The target is a NifU-family protein of the SUF iron-sulfur cluster assembly system, from Lactobacillaceae. The site combines its N-terminus and first helix with an acid-rich stretch of helices and loops further along the chain.

Target sequence: MGLAKLNELYKTVIIDHAQFPRHKGELADPTGEKRLKNPTCGDVIKVSVVVKDGQINDVAFDGSGCTISQASASLMTTVLIGKDVKTARKLILAFSKLISGDEIDDEDEELLGDAAIVGTVAEFPTRIKCAALAWHAMDEVLNEEGSGASD

Starting minibinder, 90 residues: DEFDFEFDEELEREYSRAFDDAREEARELREEMREVGGDEREFRIYKLLFIRVMKEEFREESGNDEEAVREFVKFMREILRRVYEELFEQ

Predicted structure:
């Protein structure tokens, strides 16, 4: 298994999620929503969630942006749907560590799955914000849910 | 060779080809990284992809034995840690 094959694979993961995004759209009855914009390149991501009894039952994203921001948002939905809020917050923190170039627990890396590839591939400072946008929106919406802002 | 360490005698006996294949693939990754002069960030990406590929192949071979898969992943992480040390800690 050579480096050329591995290079093709990581590009395939990113392109697949950008071209065929998982859970892109709107939720009919979300318990929370958050819309953020990357001021550097103008990427816009809206995240919608259904959180019940401390569980993330559904996540959707919408918006526009670069290949990295769209792929990152798509991967985020596949990671976080079905997780309890405590686990989701731990994984959001782990993703933030990856973007900063820090190492994370093997368990968190395993749970992030292919999303860890995006967090590691952010080669330039401007791409860090692209990769992080959806995860930051998710962090904010979960903080609002935890503060009792919704019923 | 630094990749010939003992990990789990019973599991390695049951899946000896898979463990030997992982060792061979890790040696290949090390040599290719040396040839291209790859850096630590590139290696972290290749590590994730290496584990992804080998884990899926082992999951199929073991008939979805998730406990065996978890142990195989630990083995792969140990090999890749040793590859990292050889490439970047001189």
């Amino acid at each position: 298994m050579g480096l050329a094959k591995l290079n093709e694979l990581y590009k395939t993961v990113i392109i697949d999620h950008a071209q065929f995004p998982r859970h892109k759209g709107e939720l009919a009855d979300p318990t929370g929503e958050k819309r953020l914009k990357n001021p550097t390149c103008g990427d816009v991501i809206k995240v919608s969630v259904v959180v019940k009894d401390g569980q993330i039952n559904d996540v959707a994203f919408d918006g526009s942006g670069c290949t990295i921001s769209q792929a990152s948002a798509s991967l985020m939905t596949t990671v976080l749907i079905g997780k309890d809020v405590k686990t989701a917050r731990k994984l959001i923190l782990a993703f933030s560590k990856l973007i900063s170039g820090d190492e994370i627990d093997d368990e968190d890396e395993e749970l992030l799955g292919d999303a860890a590839i995006v967090g590691t591939v952010a080669e330039f400072p401007t791409r860090i914000k692209c990769a992080a946008l959806a995860w930051h929106a998710m962090d904010e919406v979960l903080n609002e849910e935890g503060s009792g802002a919704s019923d | 060779d630094e990749f010939d360490f003992e990990f789990d005698e019973e599991l390695e006996r049951e899946y000896s080809r898979a463990f030997d294949d992982a060792r061979e693939e890790a040696r290949e990754l090390r040599e290719e990284m040396r040839e291209v002069g790859g850096d630590e960030r590139e290696f972290r990406i290749y590590k994730l992809l290496f584990i992804r590929v080998m884990k899926e192949e082992f999951r199929e071979e073991s008939g979805n034995d998730e406990e065996a898969v978890r142990e195989f992943v630990k083995f792969m992480r140990e090999i890749l840690r040793r590859v990292y040390e050889e490439l970047f800690e001189q």

All structures and binding effects here come from computation, not from experiment.

At the start, binder helix 2 lies against target M1, G2 and L3. Helix 3 crosses a nonpolar patch that includes target L6, L9, Y10 and I117, while basic residues on helices 3 and 4 face target D106, E109, E110 and D114. Each mutant is made from the current lead, the best binder so far, and compared with it.

We begin with K47->R + V53->A, on helix 3. Binder K47 forms a salt bridge with target E109, and V53 rests against target M1. This mutant's predicted affinity is higher than the starting design's, so it becomes the current lead. Both contacts persist, and binder R44 now reaches target G101 and T120, while binder R52 reaches target V13. The helix may settle more closely, though we cannot credit either substitution alone.

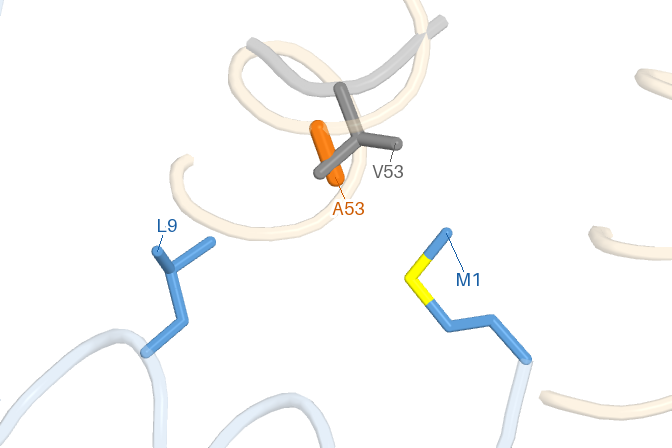
V53->A beside target M1 and L9, with the old side chain gray, the new one orange and target residues blue. In every panel, a dashed line is a polar contact in that particular model; the text counts only contacts that most of the models share.

In helix 4, binder R77 pairs with target D106, E109 and E110, while R81 grazes D106. The binder is modified through R77->Q + R81->H, and its predicted affinity falls. Q77 only brushes target D106, and H81 has no steady partner. The likely cost is the loss of positive charge facing an acidic cluster.

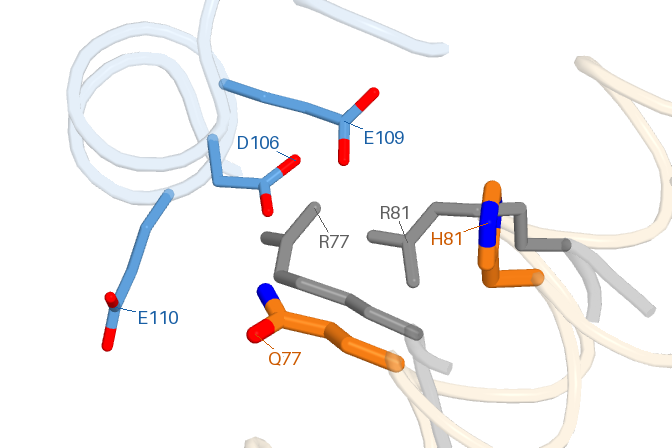
R77->Q + R81->H opposite target D106, E109 and E110.

Take S16->A + E25->N + E40->I. Of the old residues, only E25 steadily touches the target, lying against M1 and hydrogen-bonding to its backbone. In this mutant the modelled hold is stronger, and all three substitutions are carried forward. N25 still contacts and hydrogen-bonds to target M1, although a backbone-to-backbone bond disappears and binder M54 eases away from M1. The contacts do not explain the gain.

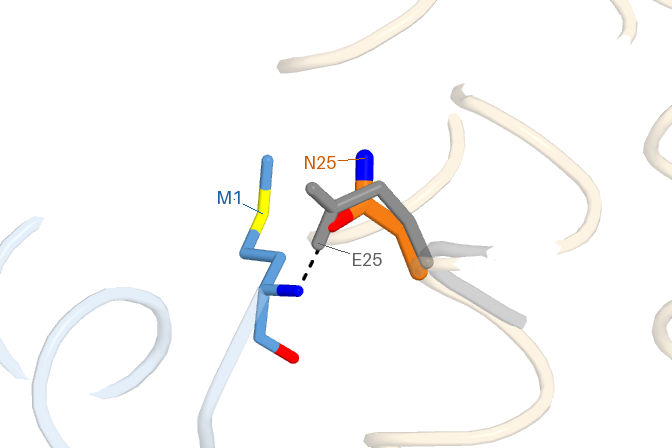
E25->N next to target M1.

Now consider N25->E + M33->F, where N25 engages target M1 and M33 leans on target L3. Predicted binding worsens. E25 recovers the backbone-to-backbone bond, but F33 scarcely meets L3. A rigid ring may fit less well than flexible methionine, and the reversion at position 25 may also contribute.

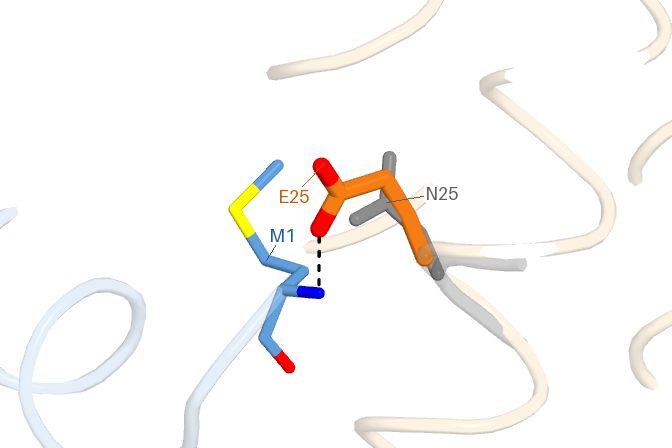
N25->E next to target M1.

Mutant M33->L + R44->Q changes one residue touching target L3 and another touching target G101 and T120. Its computed affinity is lower than the current lead's. L33 keeps the L3 contact, whereas Q44 only skims T120. This suggests that arginine's reach or charge is missed, though the two effects are not separated.

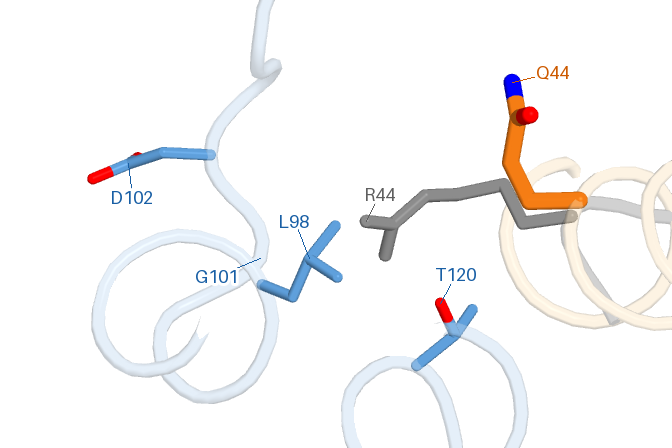
R44->Q among target L98, G101, D102 and T120.

Binder E28 and E32 hydrogen-bond to the backbone of target M1 and L3, respectively. With E28->I + E32->V, predicted affinity falls sharply. The binder can no longer be placed reliably, so there are no new contacts to read. Carboxylates can accept hydrogen bonds from exposed backbone NH groups, and nonpolar side chains cannot, which plausibly removes an anchor.

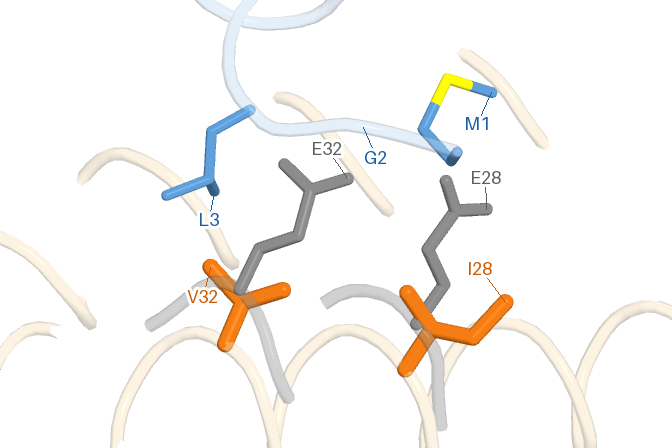
E28->I + E32->V near target M1, G2 and L3.

In R17->D + R47->K, the first arginine has no steady target contact and the second pairs with target E109. The mutant's predicted hold is weaker. K47 keeps the salt bridge, yet binder R44 loses target G101 and T120, and binder L48 also loses T120. Arginine at 47 may help seat the helix, although the charge reversal at 17 could matter too.

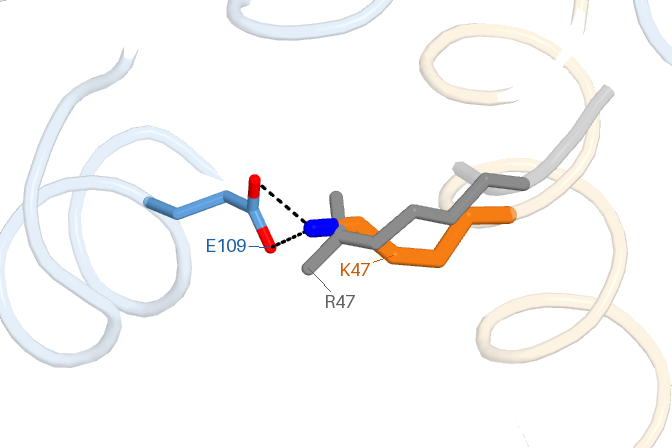
R47->K facing target E109.

R47->K + A53->V restores the starting residues at positions contacting target E109 and M1. Modelled binding worsens. Both contacts remain and binder M54 regains target M1, but binder R44 and L48 lose the same contacts as in the previous mutant. The shared lysine is a reasonable suspect: keeping a salt bridge need not preserve the packing around it.

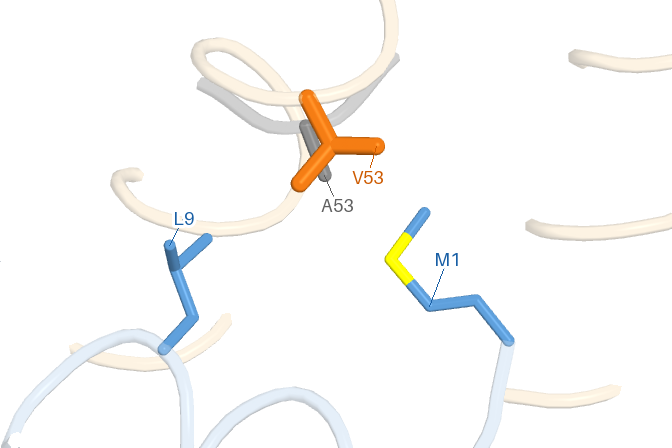
A53->V beside target M1 and L9.

Mutant Y46->R + L49->I alters the middle of helix 3. Y46 covers target L3, L6 and N7, hydrogen-bonding to N7, and L49 nestles among target L6, L9, Y10 and I117. Predicted affinity is much lower. R46 retains only L3, I49 loses I117, and several helix 2 contacts vanish. Charge probably suits this greasy surface poorly, and isoleucine's branching may compromise the fit.

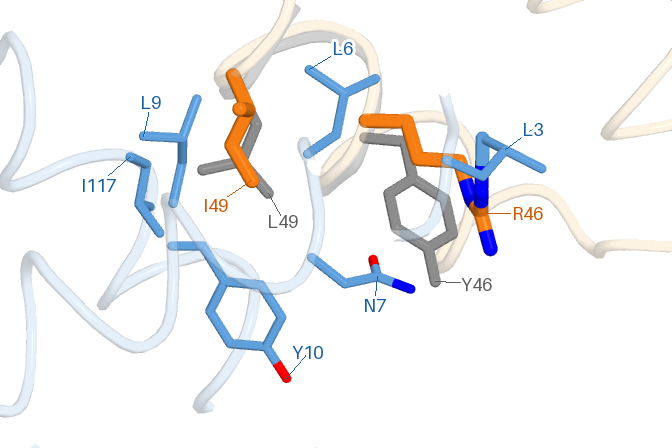
Y46->R + L49->I with target L3, L6, N7, L9, Y10 and I117.

Binder V36 touches target L3, R44 lies against target G101 and T120, and R77 engages the acidic cluster. Through V36->Y + R44->F + R77->A, expected affinity drops steeply. No dependable bound arrangement emerges. Losing the salt bridges of R77 while adding bulky rings is a plausible cause, but we cannot apportion the blame.

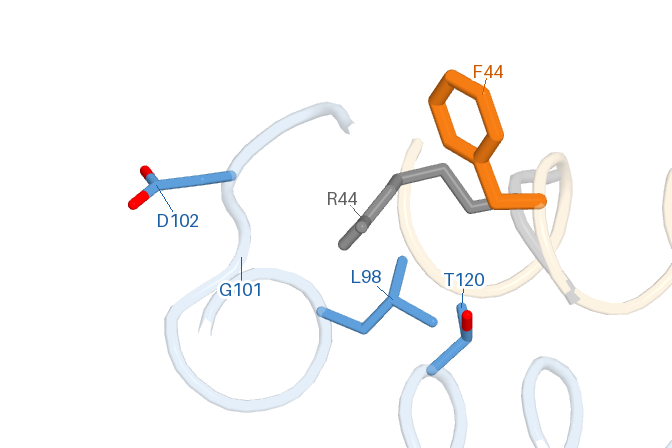
R44->F, overlaid on the earlier design's pose, with target L98, G101, D102 and T120.

E28->A + E32->Y replaces the glutamates that bond to the backbone of target M1 and L3. In this mutant the predicted hold is far weaker, and the binder's placement is uncertain. Alanine offers no side-chain hydrogen bond, and tyrosine's hydroxyl has a very different geometry. As with isoleucine and valine, the common loss is the carboxylates, so at least one is probably important.

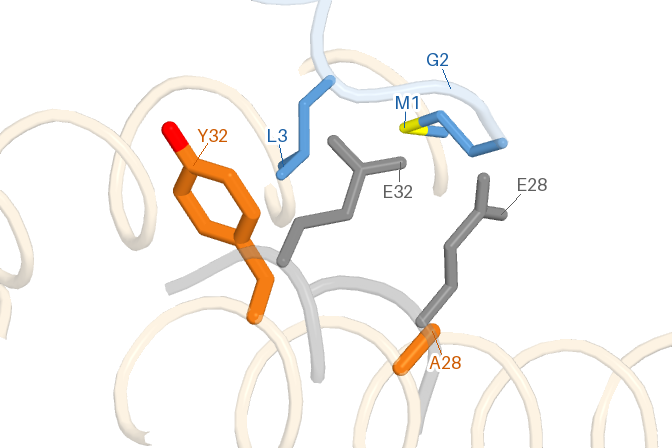
E28->A + E32->Y near target M1, G2 and L3.

Consider K55->N + R77->H. K55 pairs with target E110, and R77 with target D106, E109 and E110. Computed binding worsens greatly. N55 has no lasting contact, and H77 merely grazes D106 and E109. Both replacements are shorter, and histidine is mostly uncharged at neutral pH, so the acidic cluster likely goes unmatched.

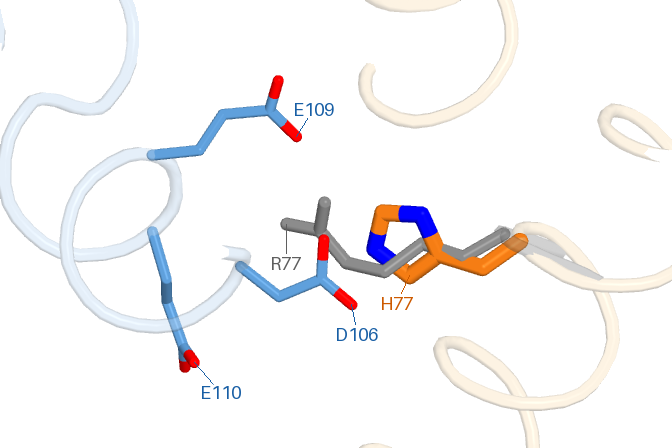
R77->H opposite target D106, E109 and E110.

Mutant Y46->W + F50->M changes the tyrosine on target L3, L6 and N7, and a phenylalanine that just reaches target L6. Its predicted affinity is lower. W46 covers the same residues and M50 meets L6 more fully, but the hydrogen bond to N7 is gone, and binder M33 leaves target L3. Tyrosine's size and hydroxyl may together give a fit that neither tryptophan nor arginine reproduces.

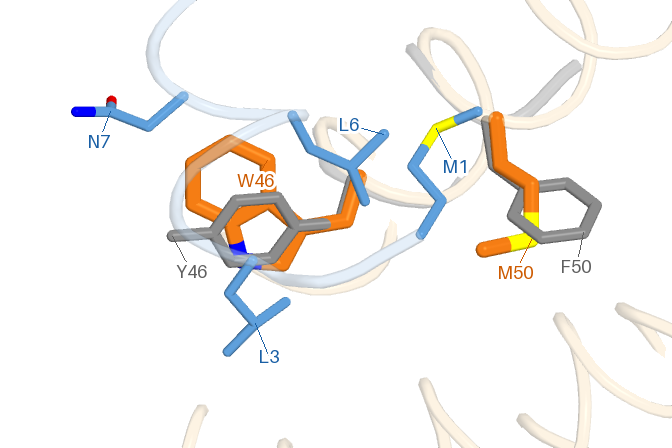
Y46->W + F50->M with target M1, L3, L6 and N7.

Binder E31 has no steady partner, while I45 sits against target T120 and V121. The binder is modified through E31->D + I45->F, and its predicted affinity rises, making this the current lead. F45 spans target Y10, I117 and V121, and binder R44 trades its packing against target G101 and T120 for a salt bridge with target E103. The larger ring probably fills the nonpolar patch better. D31 still has no steady contact, though its contribution is not tested separately.

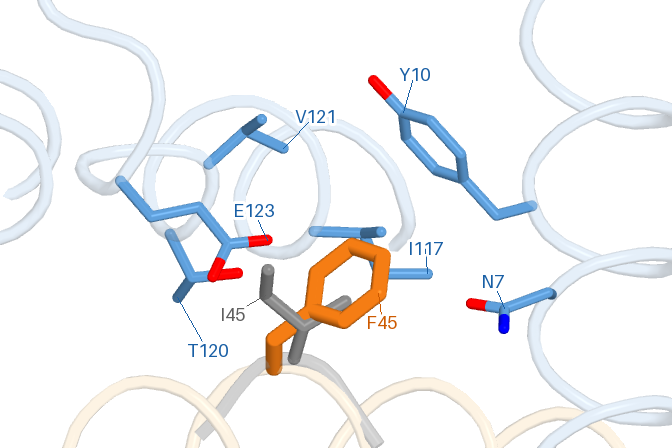
I45->F among target N7, Y10, I117, T120, V121 and E123.

In L29->K + E32->H, the old leucine lightly touches target M1, L3 and L6, and the glutamate lies against target G2 and L3, bonding to the L3 backbone. The modelled hold is much weaker. K29 finds no stable partner, H32 touches L3 without the hydrogen bond, and binder N25 and E28 lose their bonds to target M1. The whole grip on the N-terminus appears to loosen.

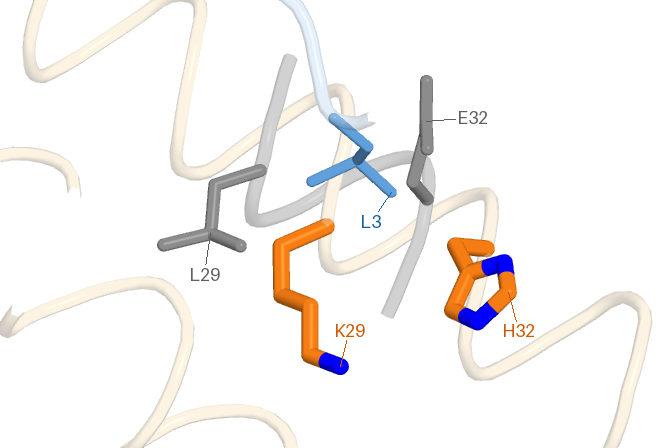
L29->K + E32->H near target L3, with the old binder overlaid on the new pose.

Take E32->T + R52->Q + M54->F. E32 bonds to the target L3 backbone, R52 touches target L9 and pairs with target D114, and M54 brushes target M1. Predicted binding worsens sharply. T32 touches L3 but lacks the hydrogen bond, and Q52 meets target G113 and hydrogen-bonds to D114 in place of the salt bridge. F54 rests against M1, which apparently cannot offset those losses.

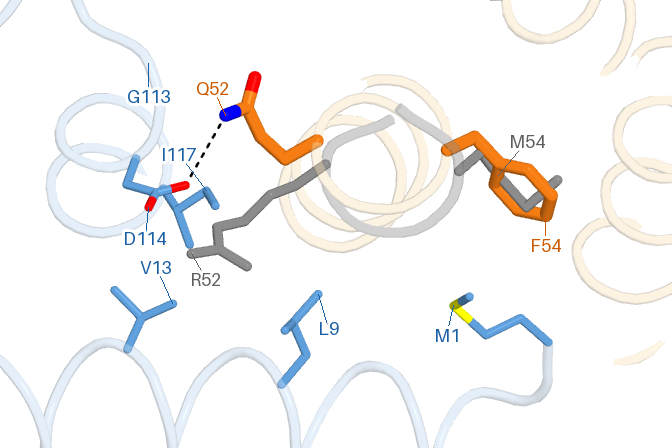
R52->Q + M54->F with target M1, L9, V13, G113, D114 and I117.

The best design overall carries S16->A + E25->N + E31->D + E40->I + I45->F + K47->R + V53->A. It is predicted to bind far better than the start, with a confidently modelled interface.

Final sequence: DEFDFEFDEELEREYARAFDDARENARELRDEMREVGGDIREFRFYRLLFIRAMKEEFREESGNDEEAVREFVKFMREILRRVYEELFEQ

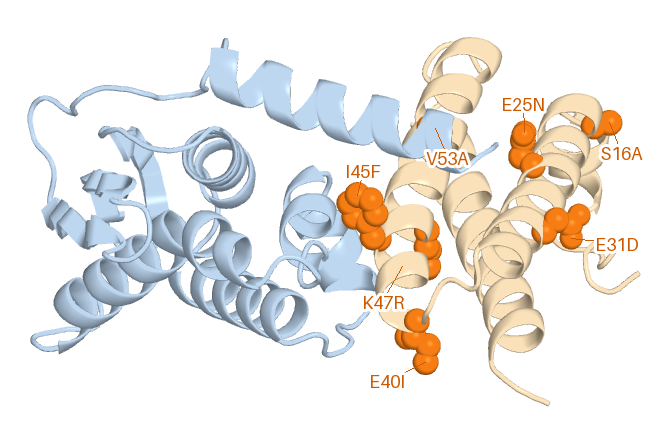
The whole final complex, with the target pale blue, the binder pale orange and side chains that differ from the start as orange spheres.

What does this target want from a binder? At its N-terminus, the predictions favor hydrogen-bond acceptors, particularly binder E28 and E32, accompanied by N25, with nonpolar M33 and V36 against target L3. Every mutant that replaces E32 is predicted to bind far worse, although each carries other substitutions too.

In the center, the predictions favor well-fitted hydrophobic side chains: binder F45, L48 and L49 on the patch around target Y10 and I117, and Y46 with its hydrogen bond to target N7. Small A53 suffices beside target M1. Along the acidic stretch they favor long, positive side chains, pairing binder R44 with target E103, R47 with target E109, R52 with target D114, K55 with target E110, and R77 with target D106, E109 and E110.

The predictions argue against neutralizing those basic residues, removing the glutamates at the target's N-terminus, or putting charge against its nonpolar surface. Extra bulk depends on position, appearing in a favored mutant at binder position 45 but in disfavored ones at 33, 36 and 46. Since substitutions always come in groups here, each single-position preference remains an inference.